How can a small protein grip a surface that mixes acidic side chains, hydrophobic patches and exposed backbone? Charges and hydrogen-bonding groups give up water when buried and need partners in return, while nonpolar side chains must fit the space available. The site in question belongs to a pyridoxamine 5'-phosphate oxidase family protein from Streptosporangiaceae.

Target sequence: MMELSDLEGLRLVSVTAALFTHRSDAPELLHVWLRLETTTVVVRDTADWALRITPDEPEESYAMEELGSRVDIVPAPAEVPFVRHVGERLVRVTKGFDAEDPARWVEAEFVFETGRVIAEAFGGDLRLSRGPG

Starting binder, a minibinder of 82 residues: PPPKKLSLQVRVRDPETGEIEIFDQPMDADGLAVALELVEASIGGTVEVELDGRVLHVKVTRVRLLANSPDEVVVIFEVDLL

Backbone model:
């Protein structure tokens, strides 16, 4: 079992995104893979409304043609907050838990050399943002 | 690669109360029929759908995906009850 502390000190090499597109709508981020020096992890929201960060490699793009939708696996667009930290070492990762269910992991703060990224599990959405400082 | 297991979820929001009822459906013939009606309605469109034996008149507000695991995805339709 991987511990998040195992990621600390590793340099972020690249970021790959899974982008969901339905018909002609704007793509939406599903999850990301963070390629670090010695391991790659996926950051995703799950059906039990919890954050999951586990070892995983990017998959191939796929489609649900009858529904007019697809998932493209691509280098993460620049607006994905992790992208600005490519080349930086991950200094620390900390977990945040739900206030009403303390066993449910809903948030992770990734501290890089020049800033922070907050990942949140939010009702089946993965939300990524810049953290304070 | 093995094919992904596809399932359907419809999240019905009552705009007067803010309550959300979640309907999970396997993507069998009945689930696919519901999904196709929701796709045909498009975002902002309205349609009547049958969920758990209930006929609901809804407005489609969002289509989402939850990639629950490497081999399972859930297509989520968010709808407002009319």
């Amino acid at each position: 079992m991987m511990e998040l502390s195992d990621l600390e000190g590793l340099r972020l090499v690249s970021v790959t995104a899974a982008l969901f597109t339905h018909r002609s709508d704007a793509p939406e981020l599903l999850h990301v893979w963070l390629r670090l020096e010695t391991t790659t992890v996926v950051v995703r929201d799950t059906a039990d409304w919890a954050l999951r960060i586990t070892p995983d490699e990017p998959e191939e793009s796929y489609a649900m043609e009858e529904l007019g939708s697809r998932v493209d696996i691509v280098p993460a667009p620049a607006e994905v907050p992790f992208v600005r930290h490519v080349g930086e070492r991950l200094v620390r990762v900390t977990k945040g838990f739900d206030a009403e269910d303390p066993a449910r992991w809903v948030e992770a703060e990734f501290v890089f050399e020049t800033g922070r990224v907050i990942a949140e599990a939010f009702g089946g959405d993965l939300r990524l943002s810049r953290g304070p400082g | 690669p093995p094919p992904k297991k596809l399932s359907l979820q419809v999240r019905v929001r009552d705009p007067e109360t803010g309550e959300i009822e979640i309907f999970d459906q396997p993507m069998d013939a009945d689930g696919l029929a519901v999904a196709l009606e929701l796709v045909e309605a498009s975002i902002g469109g309205t349609v009547e759908v049958e969920l758990d034996g209930r006929v609901l008149h809804v407005k489609v507000t969002r289509v989402r995906l939850l990639a629950n695991s490497p081999d399972e995805v859930v297509v989520i339709f968010e709808v407002d009850l009319l």

Every structure and every effect on binding here is computed, not measured. Each trial mutates the current lead, initially the starting binder, and is compared with it. Mutated residues always belong to the binder.

## Trial 1

What happens with lysine in place of Arg64 and alanine in place of Ser69, both on strand 4?

Result: Predicted affinity falls. Lysine keeps the salt bridge to target Asp125 and the hydrogen bond to the Gly124 backbone, but loses the bond to Gly123, perhaps because it has fewer donors than arginine. Position 69 only grazes the target either way.

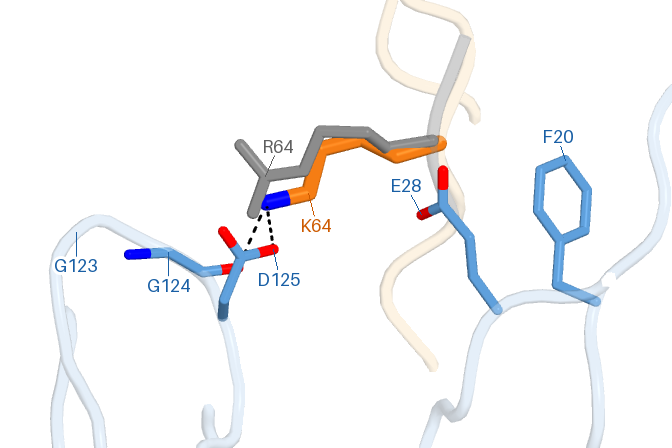
Lysine in place of Arg64 near target Gly123, Gly124 and Asp125, with the old side chain gray, the new one orange and target residues blue. These views use one predicted model apiece and draw its polar contacts as dashes; the text counts only contacts that most of the models share.

## Trial 2

How does the binder fare with arginine in place of Leu32, alanine in place of Leu66 and valine in place of Ala67?

Result: Predicted affinity rises, making this the current lead. On helix 1, Arg32 settles against target Glu66, a complementary charge. On strand 4, Ala66 keeps only leucine's contact with target Ala47, while Val67 gains packing against target His31 and Arg44. Any of the three could be responsible.

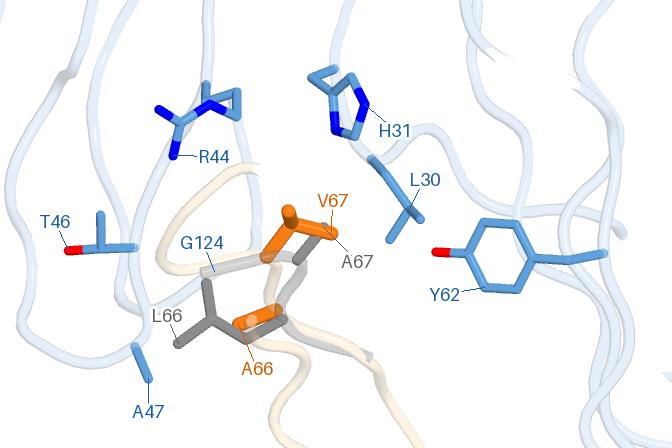
Valine in place of Ala67 and alanine in place of Leu66, near target His31, Arg44, Thr46 and Ala47.

## Trial 3

What follows from methionine in place of Gln9, histidine in place of Ala35 and lysine in place of Arg64?

Result: The predicted effect is negative. Met9 gains packing on target Ala47, His35 hardly engages, and Lys64 reproduces arginine's contacts. Binder Ser42 loses its hydrogen bond to target Arg23, but the mutated positions offer no clear explanation.

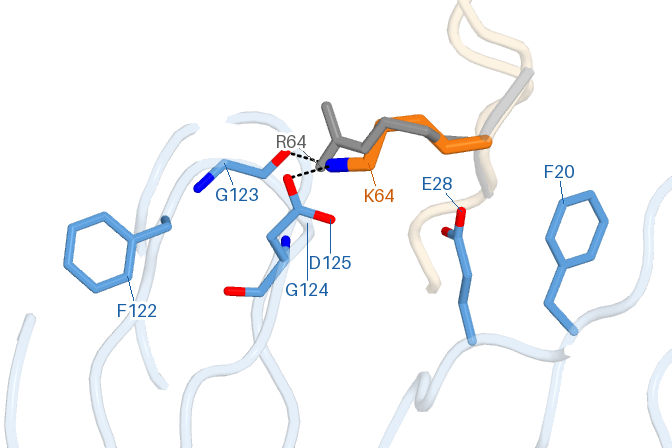
Lysine in place of Arg64, near target Gly123 and Asp125.

## Trial 4

What about aspartate in place of Ile43, alanine in place of Ser69 and proline in place of Val73?

Result: The predicted effect is positive, and the current lead takes all three. Loop residue Ile43 only brushed the target, whereas aspartate forms a salt bridge with target Arg23. That pairing is a plausible cause, since positions 69 and 73 remain peripheral.

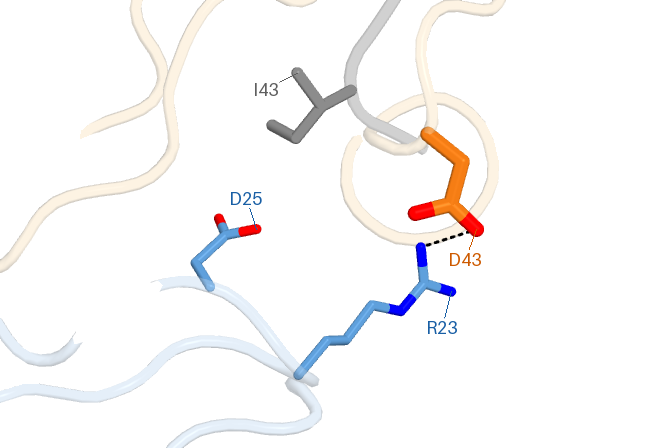
Aspartate in place of Ile43, near target Arg23 and Asp25.

## Trial 5

What comes of lysine in place of Arg11, serine in place of Val39 and alanine in place of Leu65?

Result: Predicted affinity falls. Arg11, on strand 1, lay against target Trp49 and hydrogen-bonded to the backbone of Ala47 and Gly123; lysine does neither. Ala65 keeps target Phe20 but no longer reaches Leu30 or Met64, probably leaving that hydrophobic patch underfilled. Ser39 adds a hydrogen bond to the backbone of target Leu67.

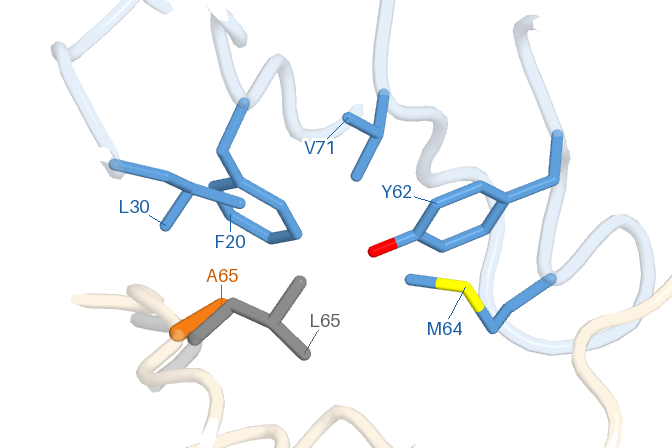
Alanine in place of Leu65, near target Phe20, Leu30 and Met64.

## Trial 6

What is the effect of valine in place of Arg11 and leucine in place of Val63?

Result: It is predicted to be negative. Leu63 rests on target His22 as valine did, but Val11 makes no lasting contact. Losing arginine's reach and hydrogen bonds is the likelier cost.

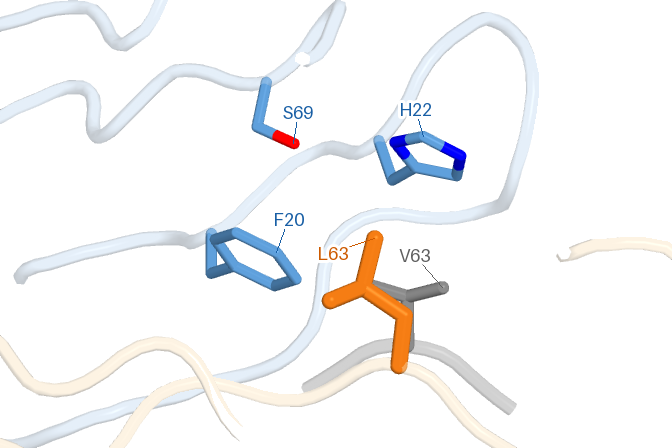
Leucine in place of Val63, near target Phe20 and His22.

## Trial 7

How do asparagine in place of Asp71 and histidine in place of Val75 perform?

Result: Predicted affinity rises, and both join the current lead. On strand 5, Val75 touched target Leu67; histidine also covers Met64 and Ser69 and hydrogen-bonds to that serine. A polar ring seems suited to this partly hydrophobic spot. Position 71 makes no stable contact either way, though removing its charge could contribute.

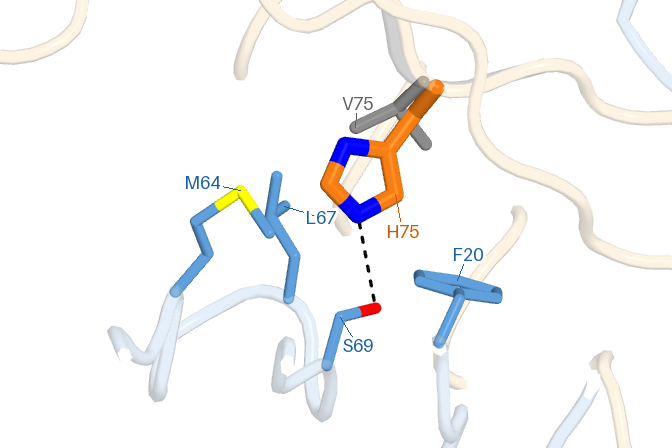
Histidine in place of Val75, near target Met64, Leu67 and Ser69.

## Trial 8

What happens with histidine in place of Glu40, proline in place of Val63 and valine in place of Ile76?

Result: Predicted affinity falls sharply, and the complex cannot be modelled reliably. Glu40 and Ile76 were marginal contacts, while Val63 lay against target His22. Proline lacks a backbone NH and may disrupt strand 4.

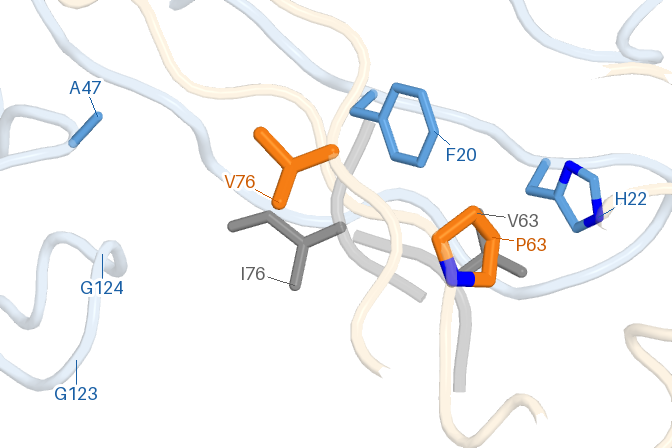
Proline in place of Val63 and valine in place of Ile76, near target His22, Ala47 and Gly124.

## Trial 9

What if the binder has leucine in place of Arg11 and threonine in place of Ala66?

Result: The predicted effect is strongly negative, with no dependable binding geometry. Leucine cannot supply arginine's side-chain hydrogen bonds, and branched threonine may fit poorly where alanine met target Thr46 and Ala47.

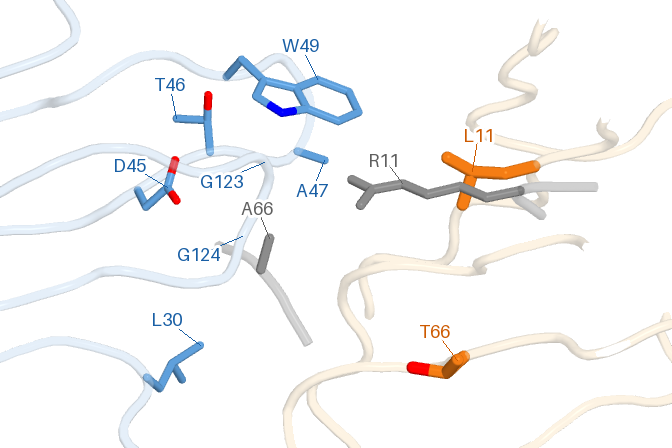
Leucine in place of Arg11 and threonine in place of Ala66, laid onto the earlier design's pose near target Thr46, Ala47, Trp49 and Gly123.

## Trial 10

What follows from valine in place of Lys4, arginine in place of Met27 and threonine in place of Glu40?

Result: Predicted affinity falls steeply. Val4, in a loop, still touches target Tyr62 but forfeits the salt bridge to Glu59. Binder Arg32 also loses its salt bridge to target Glu66. These losses may matter more than positions 27 and 40, which have little contact before or after.

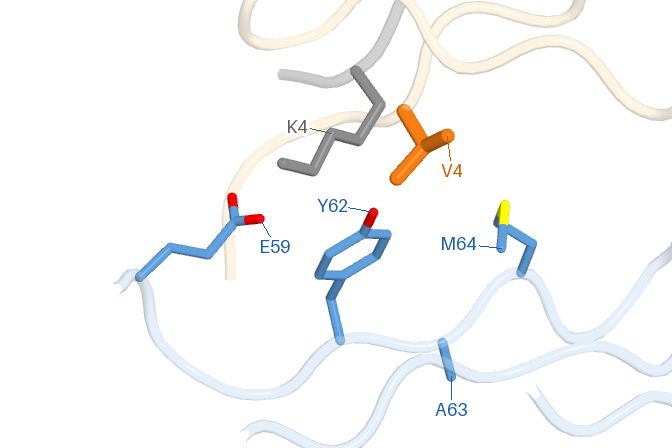
Valine in place of Lys4, near target Glu59 and Tyr62.

## Trial 11

What do serine in place of Gln9 and phenylalanine in place of Asn68 do?

Result: Their predicted effect is severely negative, leaving the binder's placement uncertain. Gln9 scarcely reached the target, but Asn68 on strand 4 bonded to target Arg44 through its backbone and to the Ala47 backbone through its side chain. Phenylalanine cannot make the latter bond and may crowd the site.

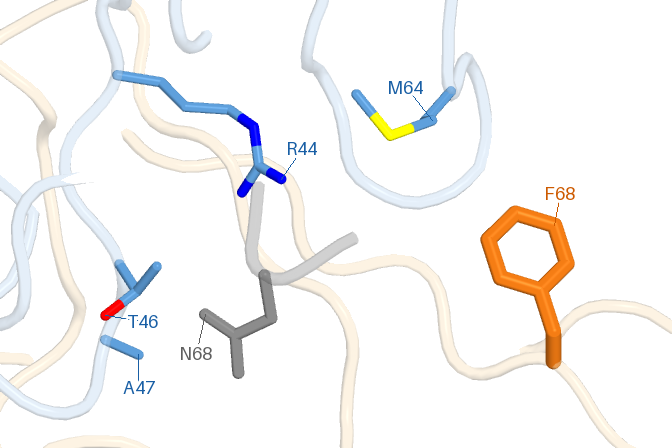
Phenylalanine in place of Asn68, laid onto the earlier design's pose near target Arg44, Thr46 and Ala47.

## Trial 12

What about glycine in place of Arg32, isoleucine in place of Val63 and aspartate in place of Asn68?

Result: Predicted affinity falls a long way, and no trustworthy complex emerges. Glycine removes the charge paired with target Glu66 and may loosen helix 1. Aspartate lacks asparagine's side-chain donor, and isoleucine adds bulk beside target His22. Their contributions cannot be separated.

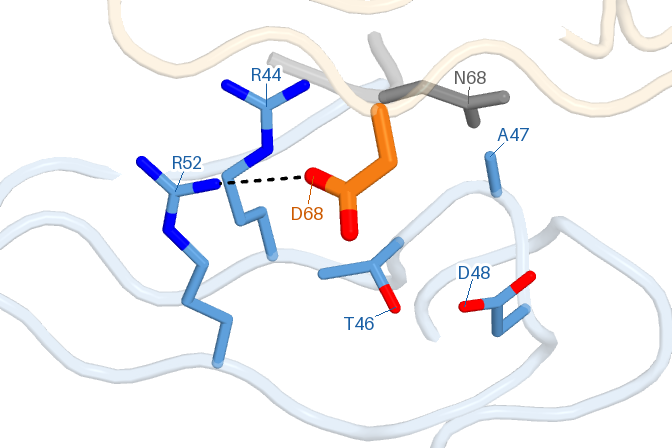
Aspartate in place of Asn68, near target Arg44, Ala47 and Asp48.

## Trial 13

How does the binder fare with leucine in place of Arg64, serine in place of Ala69 and arginine in place of Ile76?

Result: The predicted effect is negative. In the current lead, Arg64 forms salt bridges with target Glu28 and Asp125 and hydrogen bonds to the backbone of Leu29 and Gly124; leucine loses them all. Arg76 picks up target Asp125 and the Gly123 backbone, apparently without compensating. Ser69 makes no lasting contact.

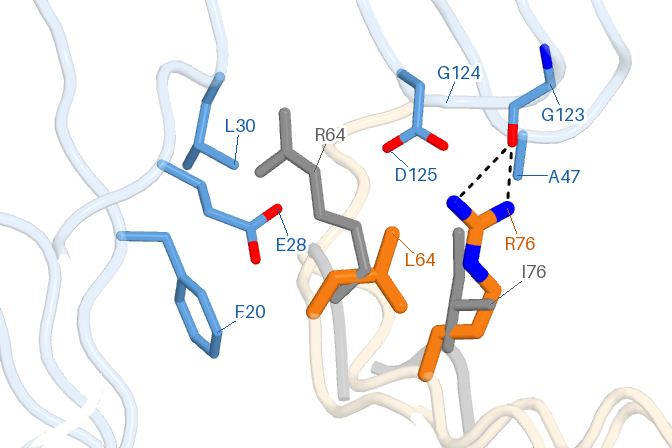
Leucine in place of Arg64 and arginine in place of Ile76, near target Glu28, Gly123 and Asp125.

## Trial 14

What comes of alanine in place of Gln9, phenylalanine in place of Leu36 and glutamine in place of Arg62?

Result: Predicted affinity falls markedly. On strand 4, Arg62's salt bridges to target Glu28 and Asp125 give way to a neutral hydrogen bond with Glu28, suggesting that charge matters here. Phe36 also loses leucine's packing on target Glu66, and Ala9 is out of contact.

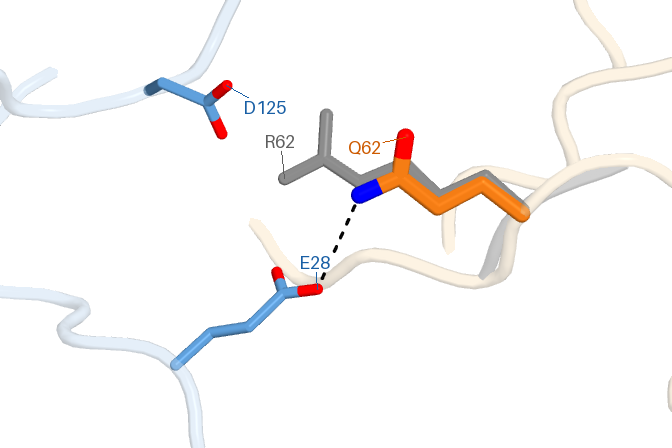
Glutamine in place of Arg62, near target Glu28 and Asp125.

## Trial 15

What happens with methionine in place of Arg11, tyrosine in place of Arg64 and leucine in place of Ala66?

Result: Predicted affinity falls. Met11 disengages, and Tyr64 merely skims the acidic residues that arginine paired with. Leu66 meets target Thr46 and Ala47 as alanine did, so the missing arginines are the likelier explanation.

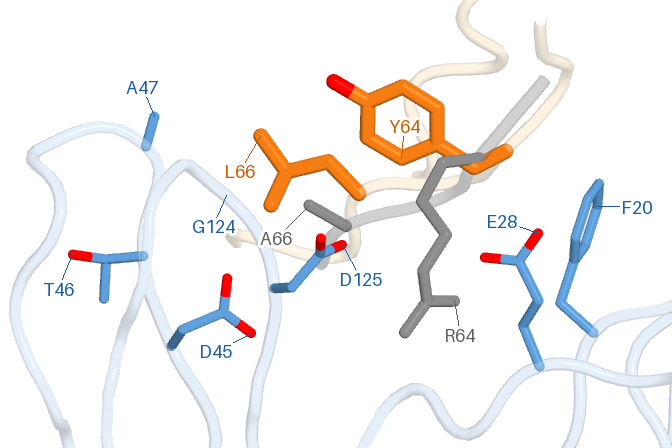
Tyrosine in place of Arg64 and leucine in place of Ala66, near target Glu28, Thr46, Ala47 and Asp125.

## Trial 16

What is the effect of asparagine in place of Arg11 and tyrosine in place of Val63?

Result: The prediction is for a negative effect. Tyr63 extends beyond target His22 to Phe20, Leu67 and Ser69, hydrogen-bonding to the serine. However, Asn11 loses arginine's contacts, and binder Val39 and Ser42 lose hydrogen bonds to the target. Any benefit from tyrosine could be masked.

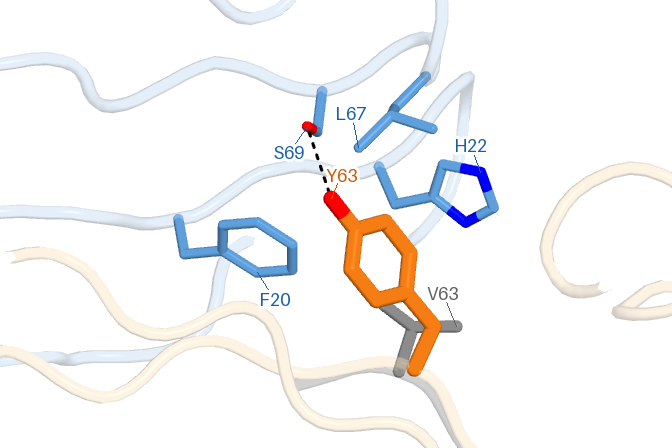
Tyrosine in place of Val63, near target Phe20, His22, Leu67 and Ser69.

## Trial 17

What if the binder has phenylalanine in place of Gln9 and asparagine in place of Val67?

Result: Predicted affinity falls sharply. Asn67 keeps the backbone hydrogen bond to target Arg44 but loses valine's packing on Leu30 and His31, suggesting a preference for a nonpolar side chain. Phe9 remains marginal, though binder Arg11 loses its bond to target Gly123.

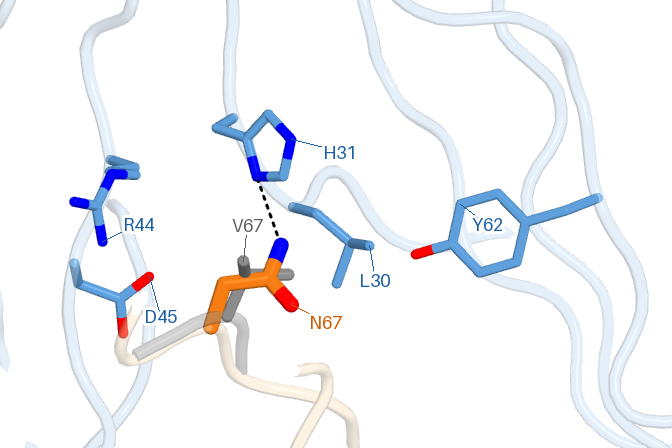
Asparagine in place of Val67, near target Leu30, His31 and Arg44.

## Trial 18

What follows from lysine in place of Ala35, glutamine in place of Leu65 and valine in place of Ala69?

Result: The predicted effect is strongly negative. Gln65 retains target Phe20 and Leu30 and hydrogen-bonds to Tyr62, but loses Met64. Burying an amide in this hydrophobic patch is probably costly. Val69 gains packing on target Thr46 and Arg52, while Lys35 finds no partner.

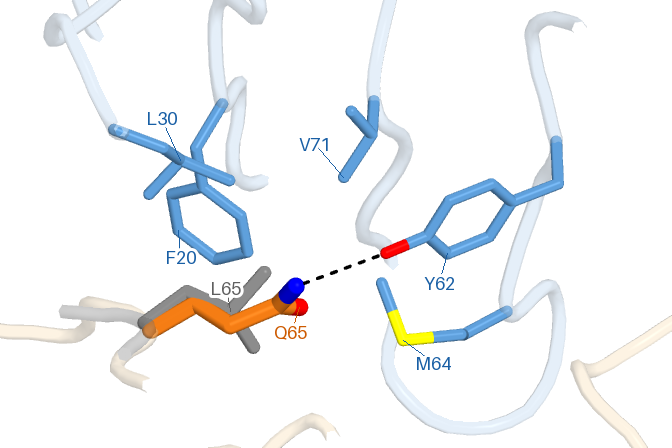
Glutamine in place of Leu65, near target Phe20, Leu30, Tyr62 and Met64.

## Trial 19

How do threonine in place of Val39, alanine in place of Val47 and lysine in place of Arg64 perform?

Result: Predicted affinity is essentially unchanged, and the current lead stays. Thr39 keeps target Arg23 and Leu67 but loses His22, and position 47 lies off the interface. Lys64 loses target Glu28 yet retains the Asp125 salt bridge and bonds to the Gly123 backbone. Lysine can therefore be tolerated, so it may not explain trials 1 and 3 alone.

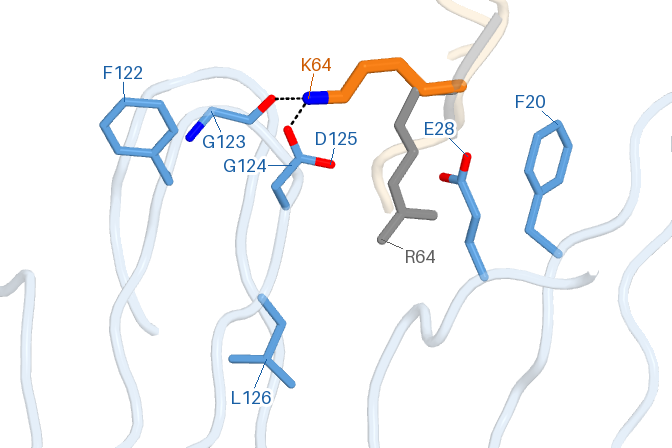
Lysine in place of Arg64, near target Glu28, Gly123, Gly124 and Asp125.

## What the target asks of a binder

The best design comes from trial 7 and also carries the mutations of trials 2 and 4. Its predicted affinity is far above that of the starting binder, and its interface is modelled with confidence, although the Asp43 salt bridge does not persist.

Final sequence: PPPKKLSLQVRVRDPETGEIEIFDQPMDADGRAVALELVEASDGGTVEVELDGRVLHVKVTRVRLAVNAPNEPVHIFEVDLL

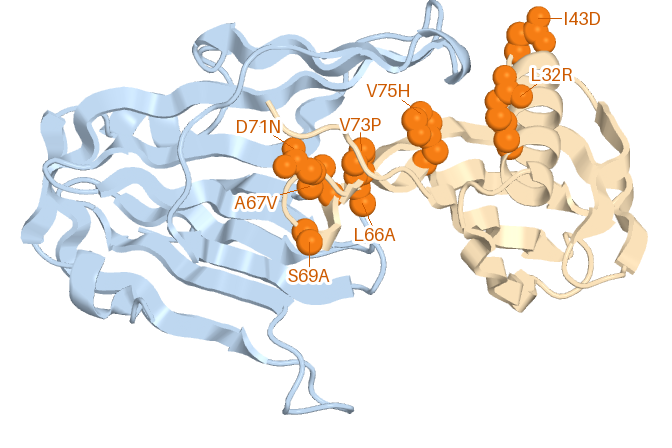
The final complex, with the target pale blue, the binder pale orange and side chains that differ from the start as orange spheres.

The predictions favor positive charges facing the target's acids: binder Arg62 and Arg64 at Glu28 and Asp125, Lys4 at Glu59, and Arg32 at Glu66. They also favor binder Arg11, which combines packing on target Trp49 with hydrogen bonds to target backbone.

Along binder strand 4, they favor nonpolar Leu65 against target Phe20, Leu30 and Met64, compact Ala66 against Thr46 and Ala47, and Val67 against Leu30 and His31. Binder Asn68 provides a neutral hydrogen-bonding partner for the target's Ala47 backbone, and binder His75 suits the mixed surface of target Met64, Leu67 and Ser69.

The predictions discourage replacing Arg11, neutralizing binder positions 4, 32, 62 or 64, shrinking Leu65, putting amides at 65 or 67, proline at 63, and an aromatic or acidic side chain at 68. Because every trial combines mutations, each of these preferences remains an inference.